Side-chain changes in a nanobody modelled against a Cryptic loci regulator 2 N-terminal domain-containing protein from Aureobasidium

Target sequence, possibly a single domain of the protein: MSTIKVDLSAPIYPSDGTGIVPNKPNERVEPDDEILRALSHALNRKMREAAKAGIIALRDELGTAEYDFVGNLPSGYTYVRRGRAAPDTRRDIRIYGHPSGGFFESGAKFMPHVVAMMMLYPSYCCCKLCEQMRAIDARA

Starting nanobody (VHH) sequence: QVQLVESGGGLVRTGGSLRLSCAASGSNSNILSAKWYRQAPGLQREWIATIDVLNNANYASSVEGRFTGSRENEETVYLYLNNLEPEDTAVYYCEVLVGRDREDYWGQGTQVTVSS

The target site was mostly helical. It ran from L43 and K46, through I56 to the acidic pair D60 and E61, across a nonpolar patch at M111, P112 and V115, to a charged stretch carrying K128, E131 and R134. Loops contributed G54, I55, C126 and C127. Residues are numbered sequentially along each chain, not by an antibody scheme. All structures and changes in binding described here were predicted by computation, and none was measured.

The first candidate carried L54Y in CDR2, where the leucine had rested against target K46, M111 and P112. It was predicted to bind better than the start and became the running best. The tyrosine kept those neighbours, reached target L58 and hydrogen-bonded to target K46 through its backbone. Binder V53 shifted from target V115 to A57 and L58, while binder R102 lost touch with target M119. The larger ring probably filled this mostly nonpolar patch more completely.

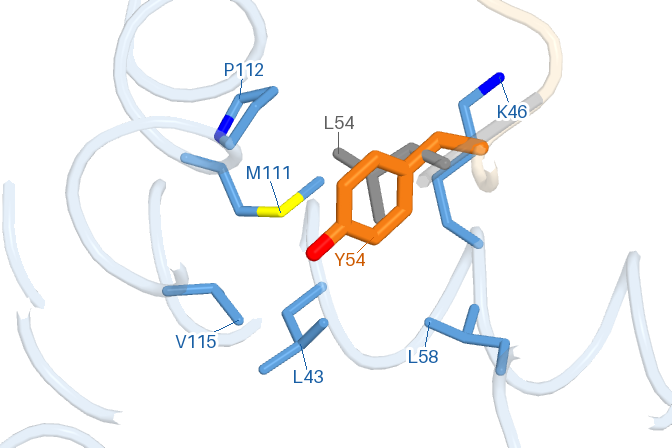
L54Y beside target K46, L58, M111 and P112, with the old side chain in gray, the new one in orange and target residues in blue. These views use one predicted model apiece and draw its polar contacts as dashes; the text follows the consensus of the predictions, so the two can differ.

N58Y replaced a CDR2 asparagine that hydrogen-bonded to the backbone of target C126 and lay against target K128. Predicted binding was reduced, and the change was dropped. The candidate could not be placed reliably on the target, so its contacts were unknown. A ring may have been too bulky for a position so near the target backbone.

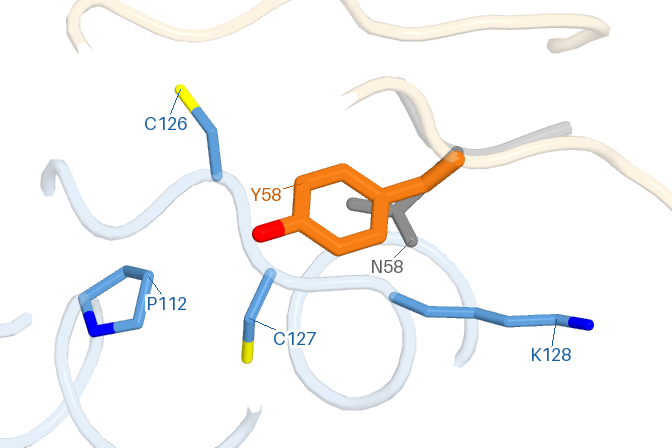
N58Y near target C126, C127 and K128.

N56D put a negative charge on a CDR2 residue that had hydrogen-bonded to target K46. This candidate was predicted to bind worse and was set aside. The aspartate formed a salt bridge with that lysine, but the lysine's bond to the backbone of binder Y54 disappeared. The new ion pair may not have repaid both that loss and the cost of drawing a charge out of water.

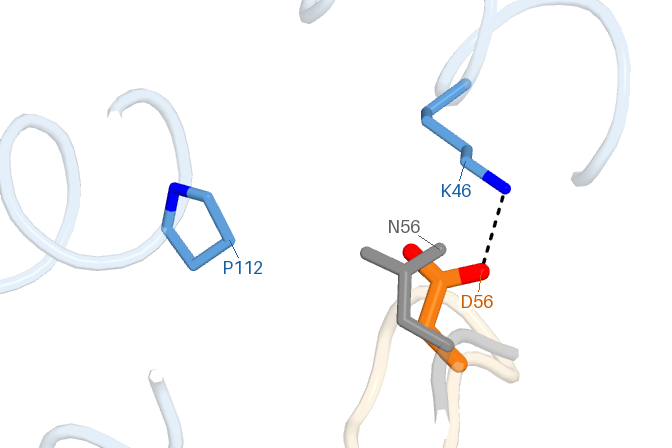
N56D with target K46 and P112.

K35N+Y54K altered both sides of the interface. Binder K35, in CDR1, had formed a salt bridge with target E131 while sitting near the like-charged R134, and binder Y54 had covered the patch around target M111. Predicted binding was greatly reduced, and neither change was kept. No dependable arrangement of the complex emerged. Losing the salt bridge or putting a lysine beside target K46 could each have been costly, and their effects could not be separated.

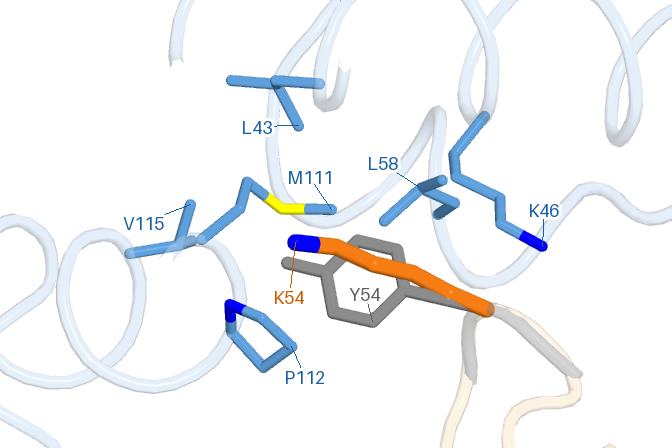
Y54K, overlaid on the earlier design's pose, among target K46, L58, M111 and P112.

In D52S+Y59L, both in CDR2, the aspartate had lain against target C126 and the tyrosine had only grazed target K128. The pair was predicted to bind far worse, leaving the running best as it was. Its position on the target was uncertain. Such modest contacts did not explain so large a loss, although either residue might have supported the shape of the loop.

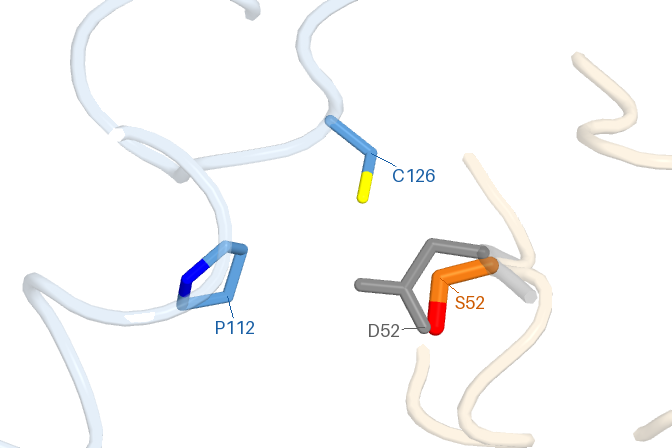
D52S next to target P112 and C126.

D52E changed the same aspartate beside target C126 on its own, keeping the charge and adding one methylene. Predicted binding was again much reduced, and the aspartate stayed. The model offered no trustworthy pose. Charge alone was evidently insufficient, and the position may have required the particular length and geometry of aspartate.

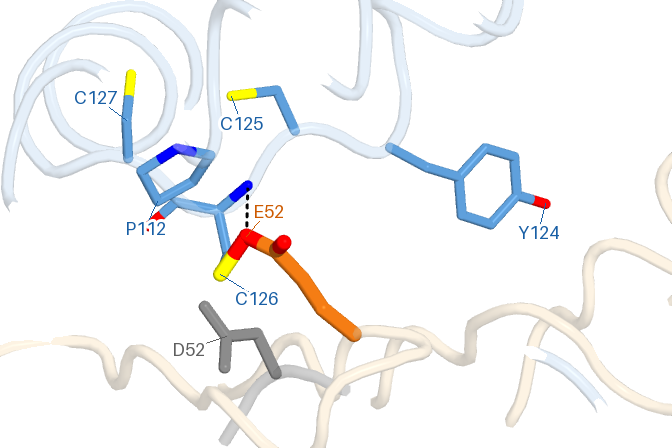
D52E with target P112, Y124, C125, C126 and C127.

L32H exchanged a CDR1 leucine that had sat against target A57 and E61. Predicted binding was improved, and the running best became L54Y+L32H. The histidine hydrogen-bonded to target E61, and binder R100 in CDR3 now met target D60 and formed a salt bridge with it. A hydrogen-bonding side chain plausibly suited this acidic edge better than a hydrocarbon, and the added ion pair may also have helped.

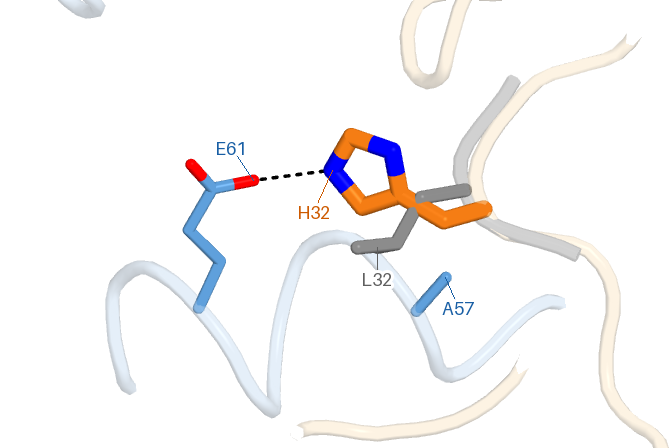
L32H facing target A57 and E61.

Y54V+R100I substituted branched nonpolar residues for the tyrosine on target K46, L58, M111 and P112 and for the arginine paired with target D60. The candidate was predicted to bind much worse and was discarded. No reliable complex was obtained. Valine was probably too short to cover the patch, and isoleucine could not form a salt bridge, but the share of each was unknown.

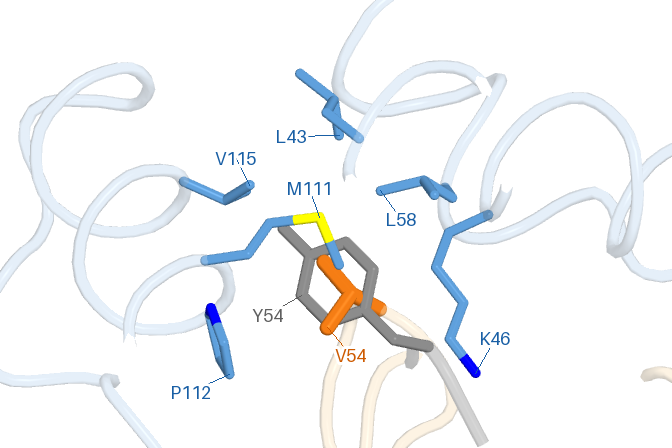
Y54V amid target K46, L58, M111 and P112.

N56L+N58D replaced the CDR2 asparagines that hydrogen-bonded to target K46 and to the backbone of target C126, the latter asparagine also touching target K128. Predicted binding was sharply reduced, so both were retained. The nanobody's placement was unresolved. Leucine offered the lysine no side-chain hydrogen bond, and the aspartate may have been repelled by nearby target E131. Either could have contributed.

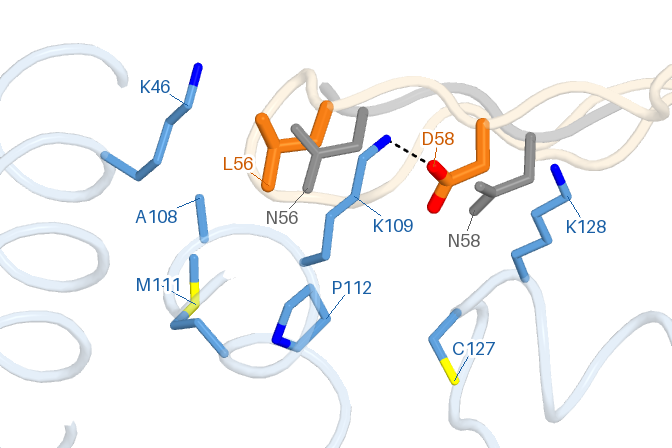
N56L+N58D with target K46, P112, C127 and K128.

H32R put arginine in place of the histidine hydrogen-bonded to target E61. Predicted binding was essentially unchanged, and the running best kept histidine. The arginine lay against the same glutamate and formed a salt bridge, while binder K35 settled closer against target E131. A polar partner for the glutamate seemed sufficient, with any gain from a full charge perhaps offset by ordering a long, flexible side chain.

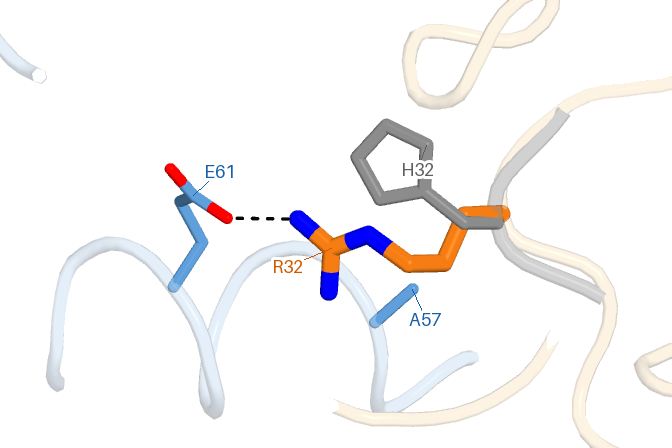
H32R opposite target A57 and E61.

N55S+N58V combined two CDR2 changes. Binder N55 had no persistent contact with the target, whereas binder N58 bonded to the backbone of target C126 and touched K128. This candidate was predicted to bind better, and both changes joined the running best. The serine also stayed clear of the target. The valine gave up the hydrogen bond and fitted against target K128 and E131, and binder N30 came to rest on target I56. A compact nonpolar group may have suited the carbon stems of those charged residues, where tyrosine had been unfavorable. The serine could also have acted through loop shape, so neither change could be credited alone.

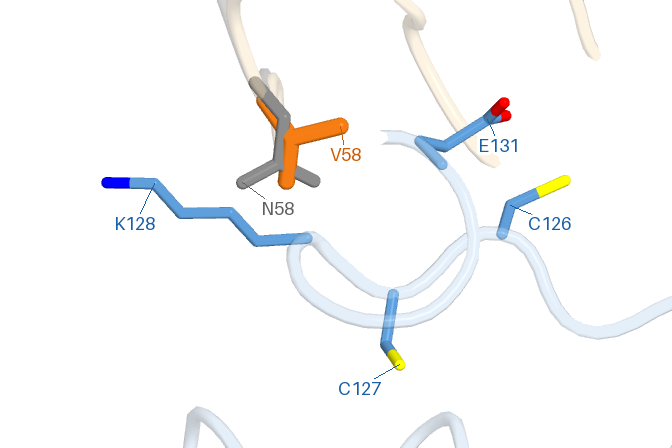
N58V beside target C126, C127, K128 and E131.

V53I+R100K made conservative exchanges at the valine on target A57 and L58 and the arginine paired with target D60. Predicted binding was about the same, and the pair was not adopted. The isoleucine extended to target E61, the lysine touched target D60 without a salt bridge, and binder N30 left target I56. The added packing may have balanced the losses, or all of these effects may have been small.

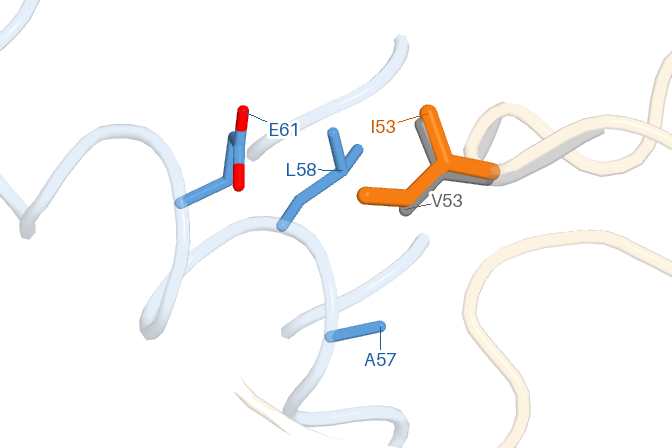
V53I with target A57, L58 and E61.

K35Y+Y54R replaced the lysine paired with target E131 and the tyrosine lying across target K46, L58, M111 and P112. The candidate was predicted to bind far worse and was not carried forward. No credible binding mode was found. As with K35N+Y54K, it removed a salt bridge and brought a positive charge close to target K46, so the likely causes remained entangled.

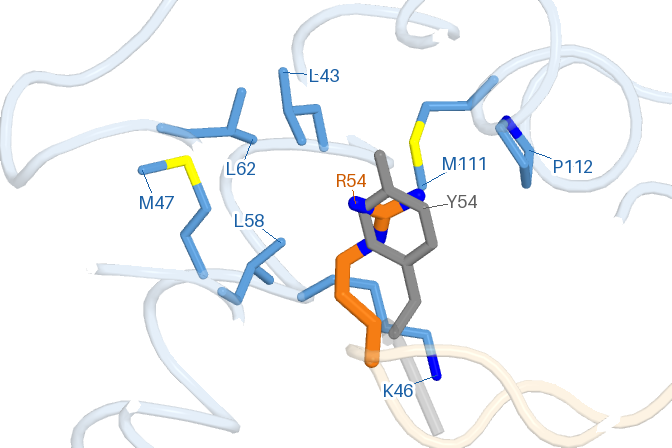
Y54R, superimposed on the earlier design's pose, with target K46, L58, M111 and P112.

T50A trimmed a CDR2 threonine that touched target C126 and E131 and hydrogen-bonded to the glutamate. Predicted binding was greatly reduced, and threonine was kept. The alanine still touched both residues but lacked the hydrogen bond. Added contacts of binder D52 with target C126 and binder L97 with target Y124 did not compensate. The hydroxyl was probably an important partner for a carboxylate partly shielded from water.

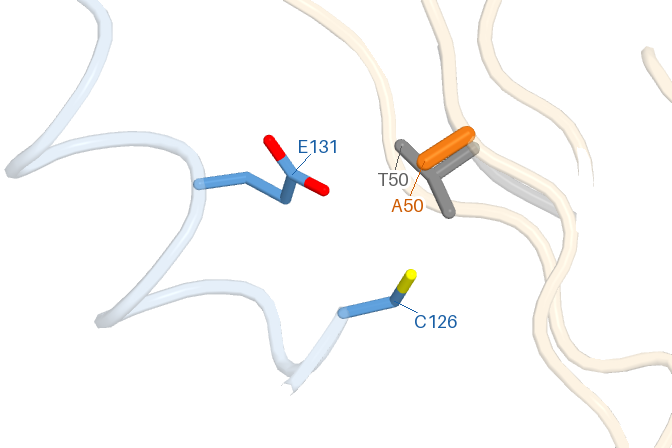
T50A against target C126 and E131.

R102Y replaced a CDR3 arginine that formed a salt bridge with target E61. It was predicted to bind worse, and the running best stood. The tyrosine hydrogen-bonded to the same glutamate, and binder K35 gained packing against target E131. A neutral hydroxyl apparently could not match the ion pair, suggesting that charge mattered more here than at binder position 32.

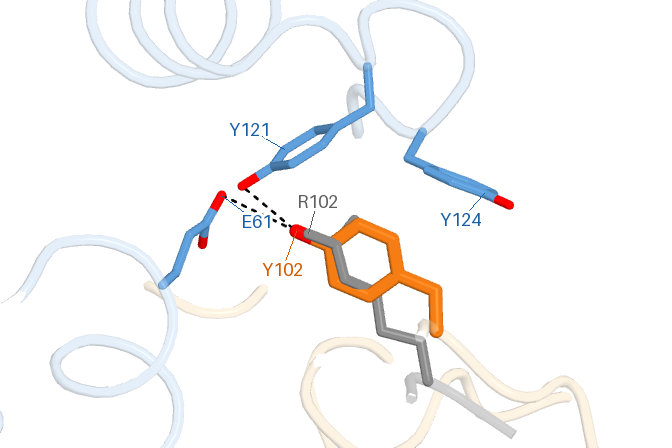
R102Y near target E61, Y121 and Y124.

The best design overall was L32H+L54Y+N55S+N58V. It was predicted to bind far better than the start, although confidence in its modelled interface was only moderate.

Final nanobody sequence: QVQLVESGGGLVRTGGSLRLSCAASGSNSNIHSAKWYRQAPGLQREWIATIDVYSNAVYASSVEGRFTGSRENEETVYLYLNNLEPEDTAVYYCEVLVGRDREDYWGQGTQVTVSS

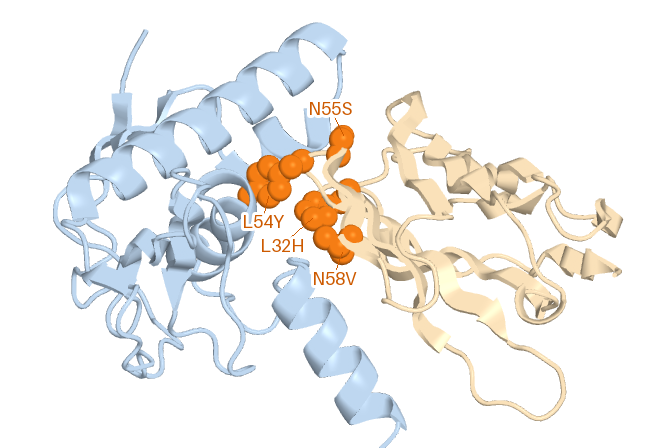
The whole final complex, with the target in pale blue, the binder in pale orange and side chains that differ from the start as orange spheres.

Taken together, the predictions favored a CDR2 that supplied close nonpolar packing, flanked by polar partners for the target's acidic residues. They favored tyrosine at binder position 54, on target K46, L58, M111 and P112, with valine or possibly isoleucine at 53 and a neutral asparagine at 56. Target E131 was best served by the hydroxyl of binder T50, accompanied by binder K35 and a compact valine at 58, which was tested only together with N55S. At target E61, histidine or arginine suited binder position 32 and arginine suited 102, while binder R100 paired with target D60. The binder's framework also contributed, through untested contacts of W47 with target E131 and A135, E64 with target K128, and R71 and E74 around target I55 and I56.

On the binder, the predictions argued against lengthening D52, removing the hydroxyl at 50, adding a negative charge at 56, placing tyrosine at 58 and exchanging the charge at 102 for a neutral ring. Small or positively charged residues at 54 and replacements of K35 also appeared unfavorable, though only in paired changes. A new salt bridge did not by itself improve predicted binding, and the size and fit of a side chain appeared to matter as much as its charge.